The target is a bacterial protein annotated as palmitoyl-protein thioesterase ABHD10.

Target sequence: MENTLVFIHGLESTSQGTKAQYFKKNFPQMIIEDYTDDFKTRMRKLEGILDGKDHLILVGSSFGGLMAAQFALDHEKRVTKLILIAPALTIEGFESAVKQKLQIPVILYHGMKDDVVDPYAVKKIAEKAFNHLEHHLVDDNHPLNNVFPHLPWSKLLCSE

Starting minibinder sequence: MMSDEEVVRLAMEIAMRLLPRHIREAPPGSKIFLGIEFKRLPDGRRYFEIILETRHRGRVIRVVYSYHVN

Computed backbone of the complex, before any changes:
């Protein structure tokens, strides 16, 4: 059984950003698209791109992390695993949208020095939203410039 | 450069600051596990991880704090 890998970039990034290029090079089958406009428009595009797909492993960065988490809330049975990088869970009403905790594995990486998305505010929300959470607080900034390329992506993006 | 003893003391100090908060925030009846792992990066730099895992009625929340030292 093979998982479908998806990367969702952040608000001020594109499919040409550093993280997206890393994934294109190292995981060429990964679904990576451009998202623009407001949250609702981005979610509509994501829903369309992933229509009819299952066994998803979603990777989301910052605003794309928020998108990935919301998609998993709405479509949990289709998502095998959620990997979040400095996710912007503090906005767009995400916390109040959580009706039931996600049961799938969630792995979250966040820089302790992140001055764009507060890592401790996100931690509180993540603990409410996710039943099986591995939360990494690392000595890095918002983009995780130092840590990101050294994460065990082969292991993270493989099935259980 | 910190001695190995100073690194251990720093890790223990941080763990002592973090653990009470995790205990306070955990639901009644939770099991809380503390682990400290000392590691090296491929370039020889030292780091340690403070691992605080809370288990409650099948819920598993694992928090890993990573600190680099030299």
């Amino acid at each position: 059984m093979e998982n479908t890998l998806v990367f969702i970039h952040g608000l001020e990034s594109t499919s040409q950003g550093t993280k997206a290029q890393y994934f294109k090079k190292n995981f060429p089958q990964m679904i990576i698209e451009d998202y623009t406009d407001d949250f609702k428009t981005r979610m509509r595009k994501l829903e369309g791109i992933l229509d009819g797909k299952d066994h998803l492993i979603l990777v989301g960065s910052s605003f794309g992390g928020l998108m990935a988490a919301q998609f998993a809330l709405d479509h949990e049975k289709r998502v095998t695993k959620l990997i979040l990088i400095a996710p912007a869970l503090t906005i767009e009403g995400f916390e109040s949208a959580v009706k039931q905790k996600l049961q799938i594995p969630v792995i979250l990486y966040h820089g302790m020095k992140d001055d764009v998305v507060d890592p401790y505010a996100v931690k509180k929300i993540a603990e409410k939203a996710f039943n099986h959470l591995e939360h990494h607080l690392v000595d890095d900034n918002h983009p995780l410039n130092n840590v990101f390329p050294h994460l065990p992506w082969s292991k993270l993006l493989c099935s259980e | 450069m910190m001695s190995d003893e100073e690194v251990v003391r720093l890790a223990m100090e941080i763990a002592m600051r973090l653990l009470p908060r995790h205990i306070r925030e955990a639901p009644p009846g939770s099991k809380i596990f503390l682990g400290i792992e000392f590691k090296r990066l491929p370039d020889g730099r030292r780091y340690f991880e403070i691992i605080l895992e809370t288990r409650h009625r099948g819920r598993v929340i694992r928090v890993v704090y990573s600190y680099h030292v030299n």

All structures and effects on binding are computed predictions, not measurements.

## Variant 1: positions 59 and 61

The binder's third strand receives glutamate in place of Arg59 and methionine in place of Ile61. Arg59 lies near the target's like-charged Lys101, hydrogen-bonds to the Glu127 backbone and touches Asn131; Ile61 rests against Glu127 and Leu133. Following these changes, the complex shows impaired predicted binding, and the starting design remains the baseline.

Glu59 forms a salt bridge with Lys101, but both positions lose contact with Glu127. That loss may outweigh the better charge pairing.

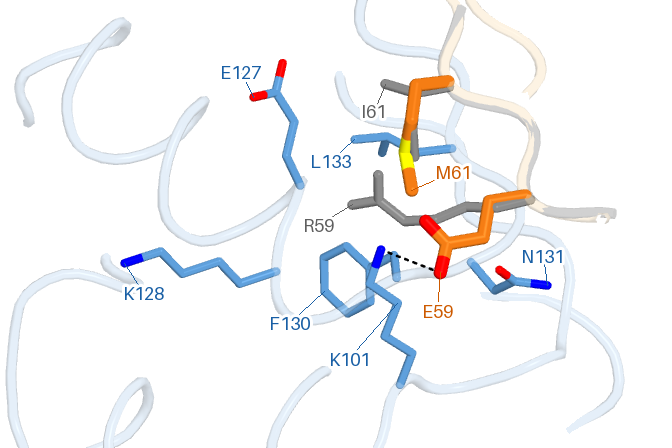
Glutamate and methionine in place of Arg59 and Ile61 near target Lys101, Glu127, Asn131 and Leu133, with old side chains gray, new ones orange and target residues blue. Here and below, any dashes link polar atoms that lie close in one sampled model; some don't hold up in repeat predictions, and the text doesn't count them.

## Variant 2: position 60

Next comes phenylalanine in place of Val60, whose backbone hydrogen-bonds to the target's Asn131 and Leu133. This variant is predicted to bind more strongly and becomes the baseline.

The backbone bonds persist, the ring meets target His132, and binder Gly58 gains a hydrogen bond to Asn131. The larger side chain probably covers surface that valine cannot reach.

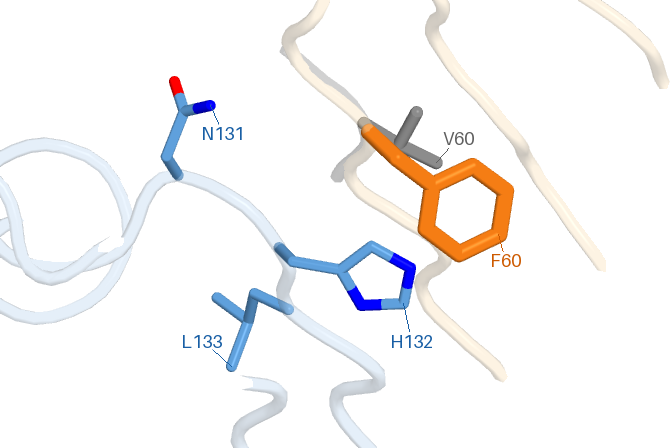
Phenylalanine in place of Val60, with target Asn131, His132 and Leu133.

## Variant 3: position 65

This variant has asparagine in place of Tyr65, which leans on the target's Leu137. The computed result is much weaker binding, so the tyrosine stays.

Asn65 still touches Leu137, but binder Ile61 parts from target Glu127, and Tyr67 from Met112. A small polar amide is probably a poor partner for leucine, and the disturbance appears to spread along the strand.

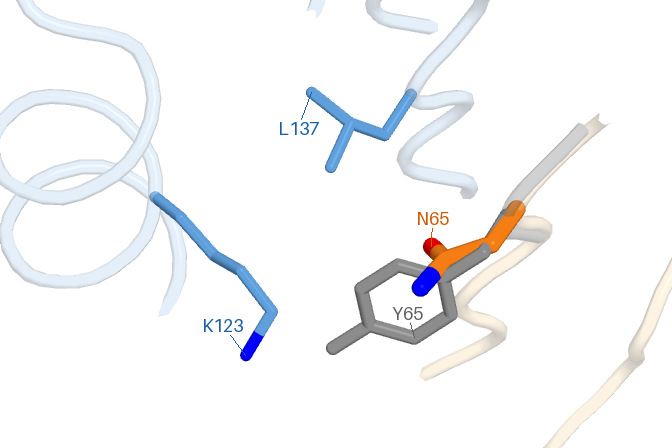
Asparagine in place of Tyr65, with target Lys123 and Leu137.

## Variant 4: position 64

Val64 pairs its backbone with the target's His135 and Leu137 and touches His136. Swapping in isoleucine in place of Val64 is expected to leave an equally good binder, and the baseline stands.

Ile64 keeps these contacts and also reaches Glu134. Both residues are β-branched and suit a strand, which may matter more than the added contact.

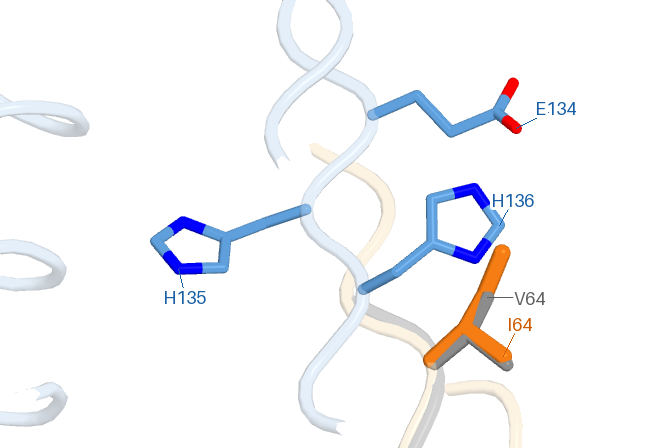
Isoleucine in place of Val64, with target Glu134, His135 and His136.

## Variant 5: position 67

The change is histidine in place of Tyr67, which lies against the target's Met112. In the computational screen, it is predicted to leave binding unchanged, and it is not kept.

The smaller ring only grazes Met112, suggesting that close packing here is not essential.

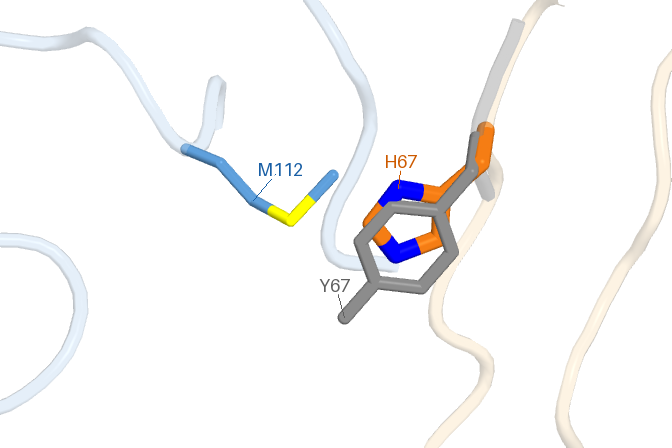
Histidine in place of Tyr67, with target Met112.

## Variant 6: position 61

Methionine in place of Ile61 now appears alone, at the position touching the target's Glu127 and Leu133. Following this change, the modelled complex shows greatly impaired binding, so isoleucine is retained.

Met61 touches both residues, and binder Ser66 even gains a backbone bond to target Asp139, so the contacts do not explain the loss. Flexible methionine may brace the strand less well than branched isoleucine. It could also account for the result of variant 1.

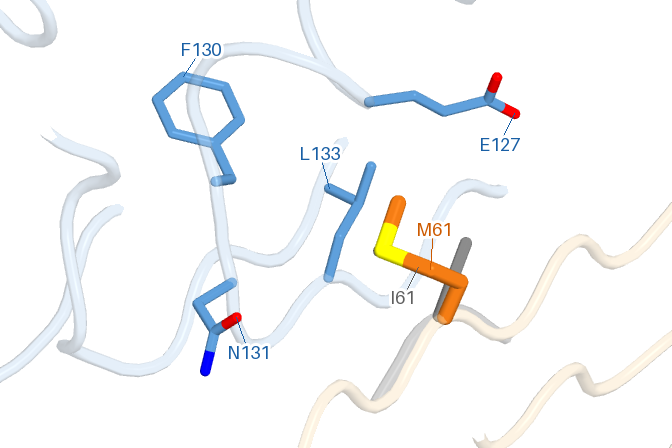
Methionine in place of Ile61, with target Glu127, Phe130, Asn131 and Leu133.

## Variant 7: positions 60 and 66

This variant combines valine in place of Phe60 with valine in place of Ser66. Phe60 covers the target's His132, while Ser66 pairs its backbone with Leu137 and touches Val138. The variant is predicted to bind more weakly than the baseline and is set aside.

Val66 keeps serine's contacts, but the His132 contact and the bond from binder Gly58 to Asn131 disappear. Undoing the gains of variant 2 is a plausible cause, though Val66 may contribute.

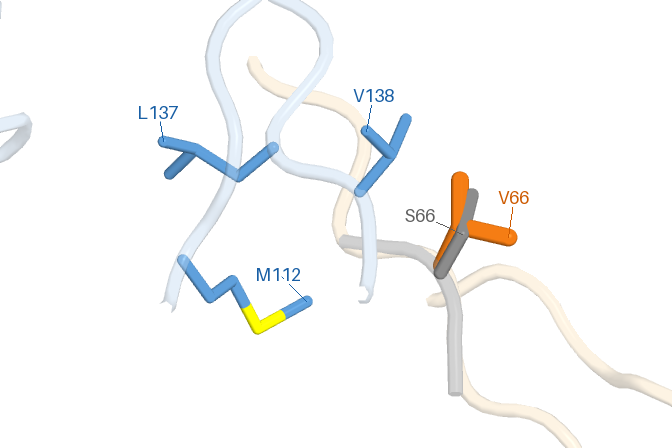
Valine in place of Ser66, with target Met112, Leu137 and Val138.

## Variant 8: position 58

The loop before the binder's third strand receives serine in place of Gly58, which makes a backbone hydrogen bond with the target's Asn131. The calculation gives tighter binding, and this variant becomes the baseline.

Ser58 makes the same bond and adds no contact. Being less flexible than glycine, it may steady the loop in its bound shape.

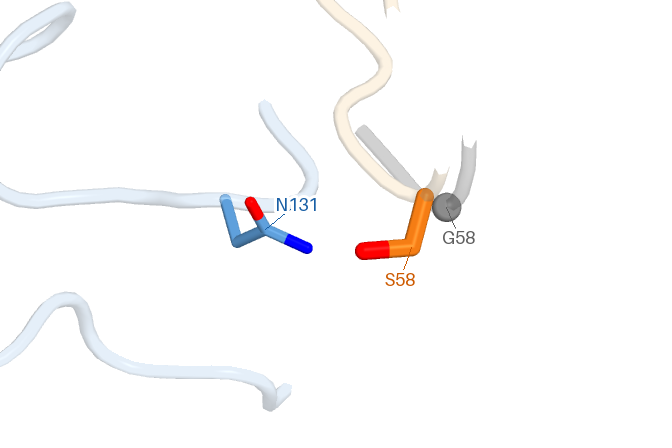
Serine in place of Gly58, with target Asn131.

## Variant 9: position 50

Ile50, on the binder's second strand, has no lasting contact with the target. Putting valine in place of Ile50 is expected to give an equally good binder, and the baseline is unchanged.

Val50 also stays clear of the target, and the fold presumably tolerates one carbon fewer.

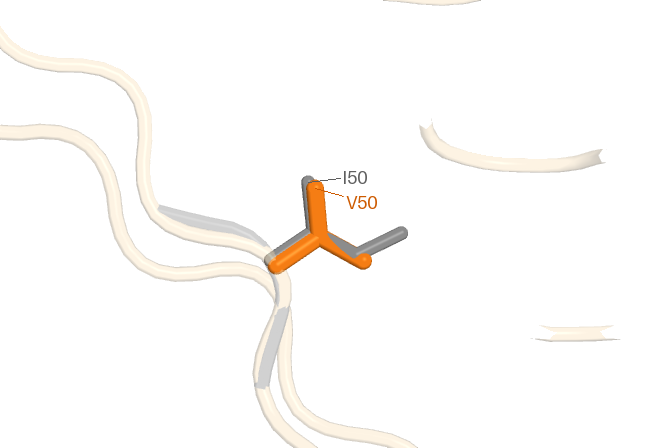
Valine in place of Ile50, with no target residue close enough to be drawn.

## Variant 10: positions 63 and 66

Here leucine in place of Val63 accompanies valine in place of Ser66. Val63 touches the target's Lys123 and His135, and Ser66 meets Leu137 and Val138. The pair is predicted to weaken binding and is dropped.

Both new residues keep the old partners, so the contacts offer no explanation, and neither change can be singled out.

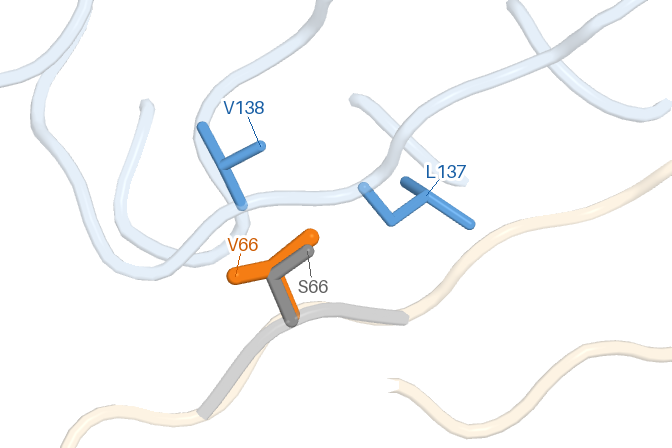
Valine in place of Ser66, with target Leu137 and Val138.

## Variant 11: positions 35 and 66

Alanine in place of Gly35 is paired with valine in place of Ser66. Gly35, on the binder's first strand, makes no steady target contact; Ser66 adjoins the target's Leu137 and Val138. With these changes, the complex shows impaired predicted binding, and the baseline holds.

Ala35 stays off the target, while Val66 adds a backbone bond to Asp139. Val66 recurs in variants that fare worse, which makes it suspect, but it is never tested alone.

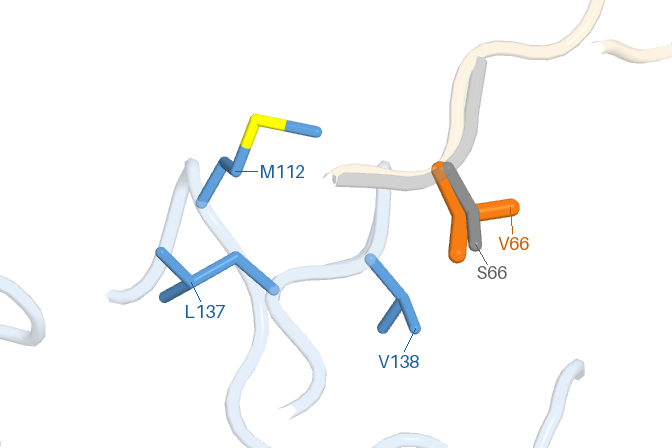
Valine in place of Ser66, with target Met112, Leu137 and Val138.

## Variant 12: position 59

The change is lysine in place of Arg59, which sits near the target's Lys101, bonds to the Glu127 backbone and touches Asn131. This variant is predicted to bind about as strongly as the baseline, which keeps its arginine.

Lys59 reproduces all these interactions, so either long, positive side chain seems to serve.

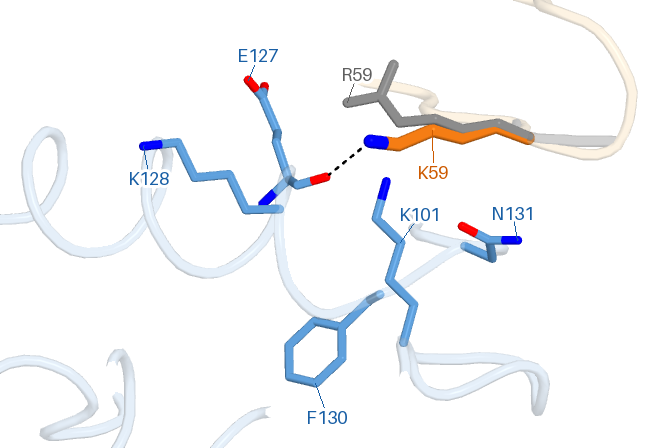
Lysine in place of Arg59, with target Lys101, Glu127 and Asn131.

## Variant 13: position 63

This variant has threonine in place of Val63, which nestles against the target's Lys123 and His135. Computed binding is far weaker, and valine stays.

The model cannot place this binder reliably, so its contacts are unknown. Threonine has nearly valine's shape but trades a methyl for a hydroxyl, suggesting that the site needs a nonpolar surface.

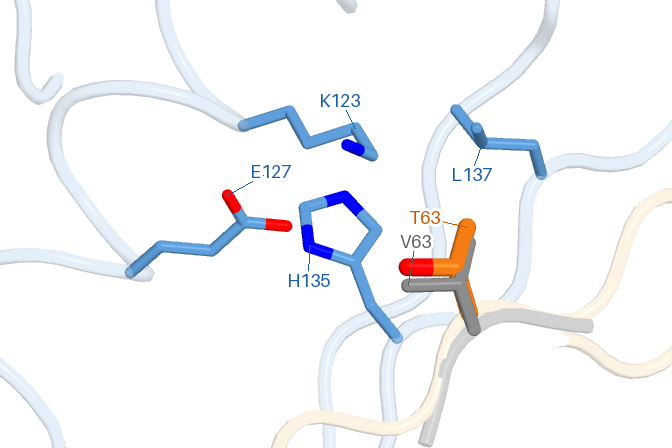
Threonine in place of Val63, laid onto the baseline's pose, with target Lys123, Glu127, His135 and Leu137.

## Variant 14: positions 62 and 67

The changes are serine in place of Arg62 and threonine in place of Tyr67. Arg62 pairs its backbone with the target's Leu133 and His135 and forms a salt bridge with Glu134; Tyr67 touches Met112. Swapping in both is expected to leave a weaker binder, so neither is kept.

Ser62 preserves the backbone bonds but loses the salt bridge, and Thr67 has no steady target contact. Since variant 5 tolerates a looser Met112 contact, the salt bridge may matter more, though the effects are not separated.

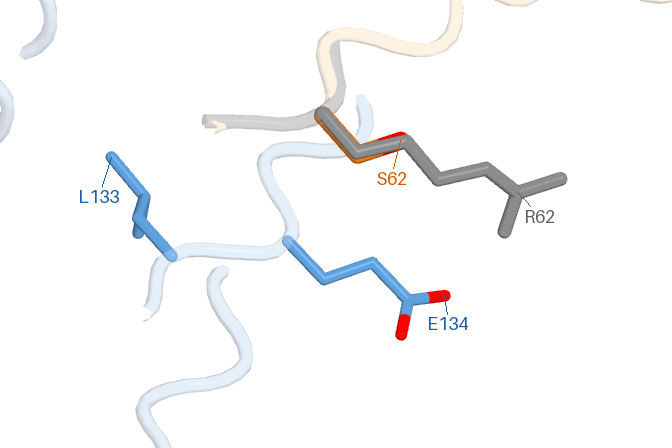
Serine in place of Arg62, with target Leu133 and Glu134.

## Variant 15: positions 41 and 68

This variant carries phenylalanine in place of Leu41 and asparagine in place of His68. Leu41, on the binder's first strand, has no steady target contact, and His68 only brushes the target's Asp139. The pair is predicted to strengthen binding and enters the baseline.

Asn68 settles against Asp139 with a backbone hydrogen bond, perhaps securing the end of the strand. Phe41 remains off the target but could affect the fold, so neither change earns sole credit.

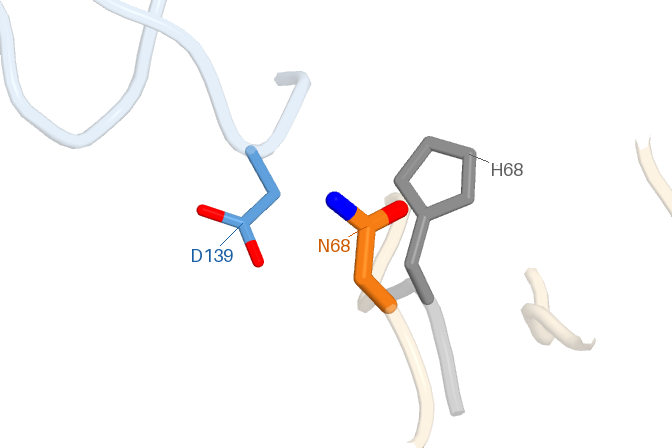
Asparagine in place of His68, with target Asp139.

## Variant 16: position 61

Next is glutamine in place of Ile61, the residue lying against the target's Glu127 and Leu133. Following this change, the modelled complex shows severely impaired binding, and the baseline stands.

Gln61 loses Leu133, and binder Arg59 loses its bond to the Glu127 backbone. Together with the methionine result, this suggests that the site needs branched shape as well as hydrophobicity.

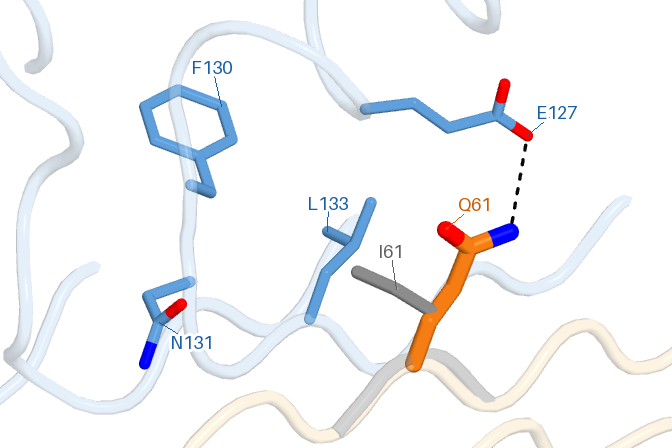
Glutamine in place of Ile61, with target Glu127, Phe130, Asn131 and Leu133.

## Variant 17: positions 63 and 68

Leucine in place of Val63 is combined with histidine in place of Asn68. Val63 touches the target's Lys123, and Asn68 touches and hydrogen-bonds to Asp139. This variant is predicted to bind more weakly than the baseline and is not adopted.

Leu63 additionally touches His135, and His68 keeps the Asp139 contacts, leaving the decline unexplained. Leucine also appears in variant 10 and may fit poorly, but it is never isolated.

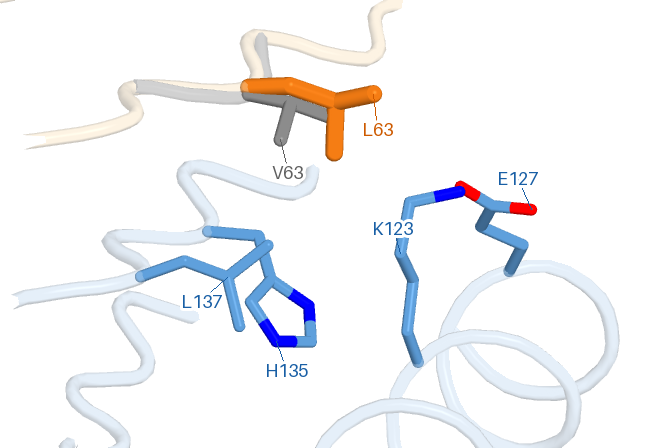
Leucine in place of Val63, with target Lys123, Glu127, His135 and Leu137.

## What the predictions favor

The best design is variant 15, which carries Phe41, Ser58, Phe60 and Asn68 and is predicted to bind far better than the starting design.

Final sequence: MMSDEEVVRLAMEIAMRLLPRHIREAPPGSKIFLGIEFKRFPDGRRYFEIILETRHRSRFIRVVYSYNVN

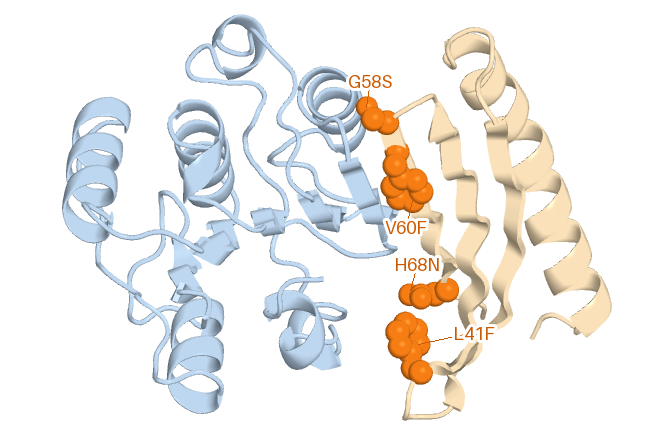
The final complex, with the target pale blue, the binder pale orange and side chains that differ from the start as orange spheres.

The predictions favor a binder strand that pairs with the target from Asn131 to Asp139, through backbone bonds at binder positions 60, 62, 64 and 66. On that face, they favor phenylalanine at 60 against target His132, arginine at 62 opposite Glu134, and valine or isoleucine at 64 against His136. Serine at 58 and asparagine at 68, the latter adopted together with Phe41, flank the pairing.

The other face is the most sensitive. It calls for isoleucine at 61 against target Glu127 and Leu133, valine at 63 against Lys123, and tyrosine at 65 against Leu137. Position 59 accepts arginine or lysine, and 67 accepts tyrosine or histidine.

The predictions argue most strongly against polar replacements at 61, 63 and 65 and against methionine at 61. Leucine at 63 and valine at 66 are also best avoided, although the evidence comes only from combined changes.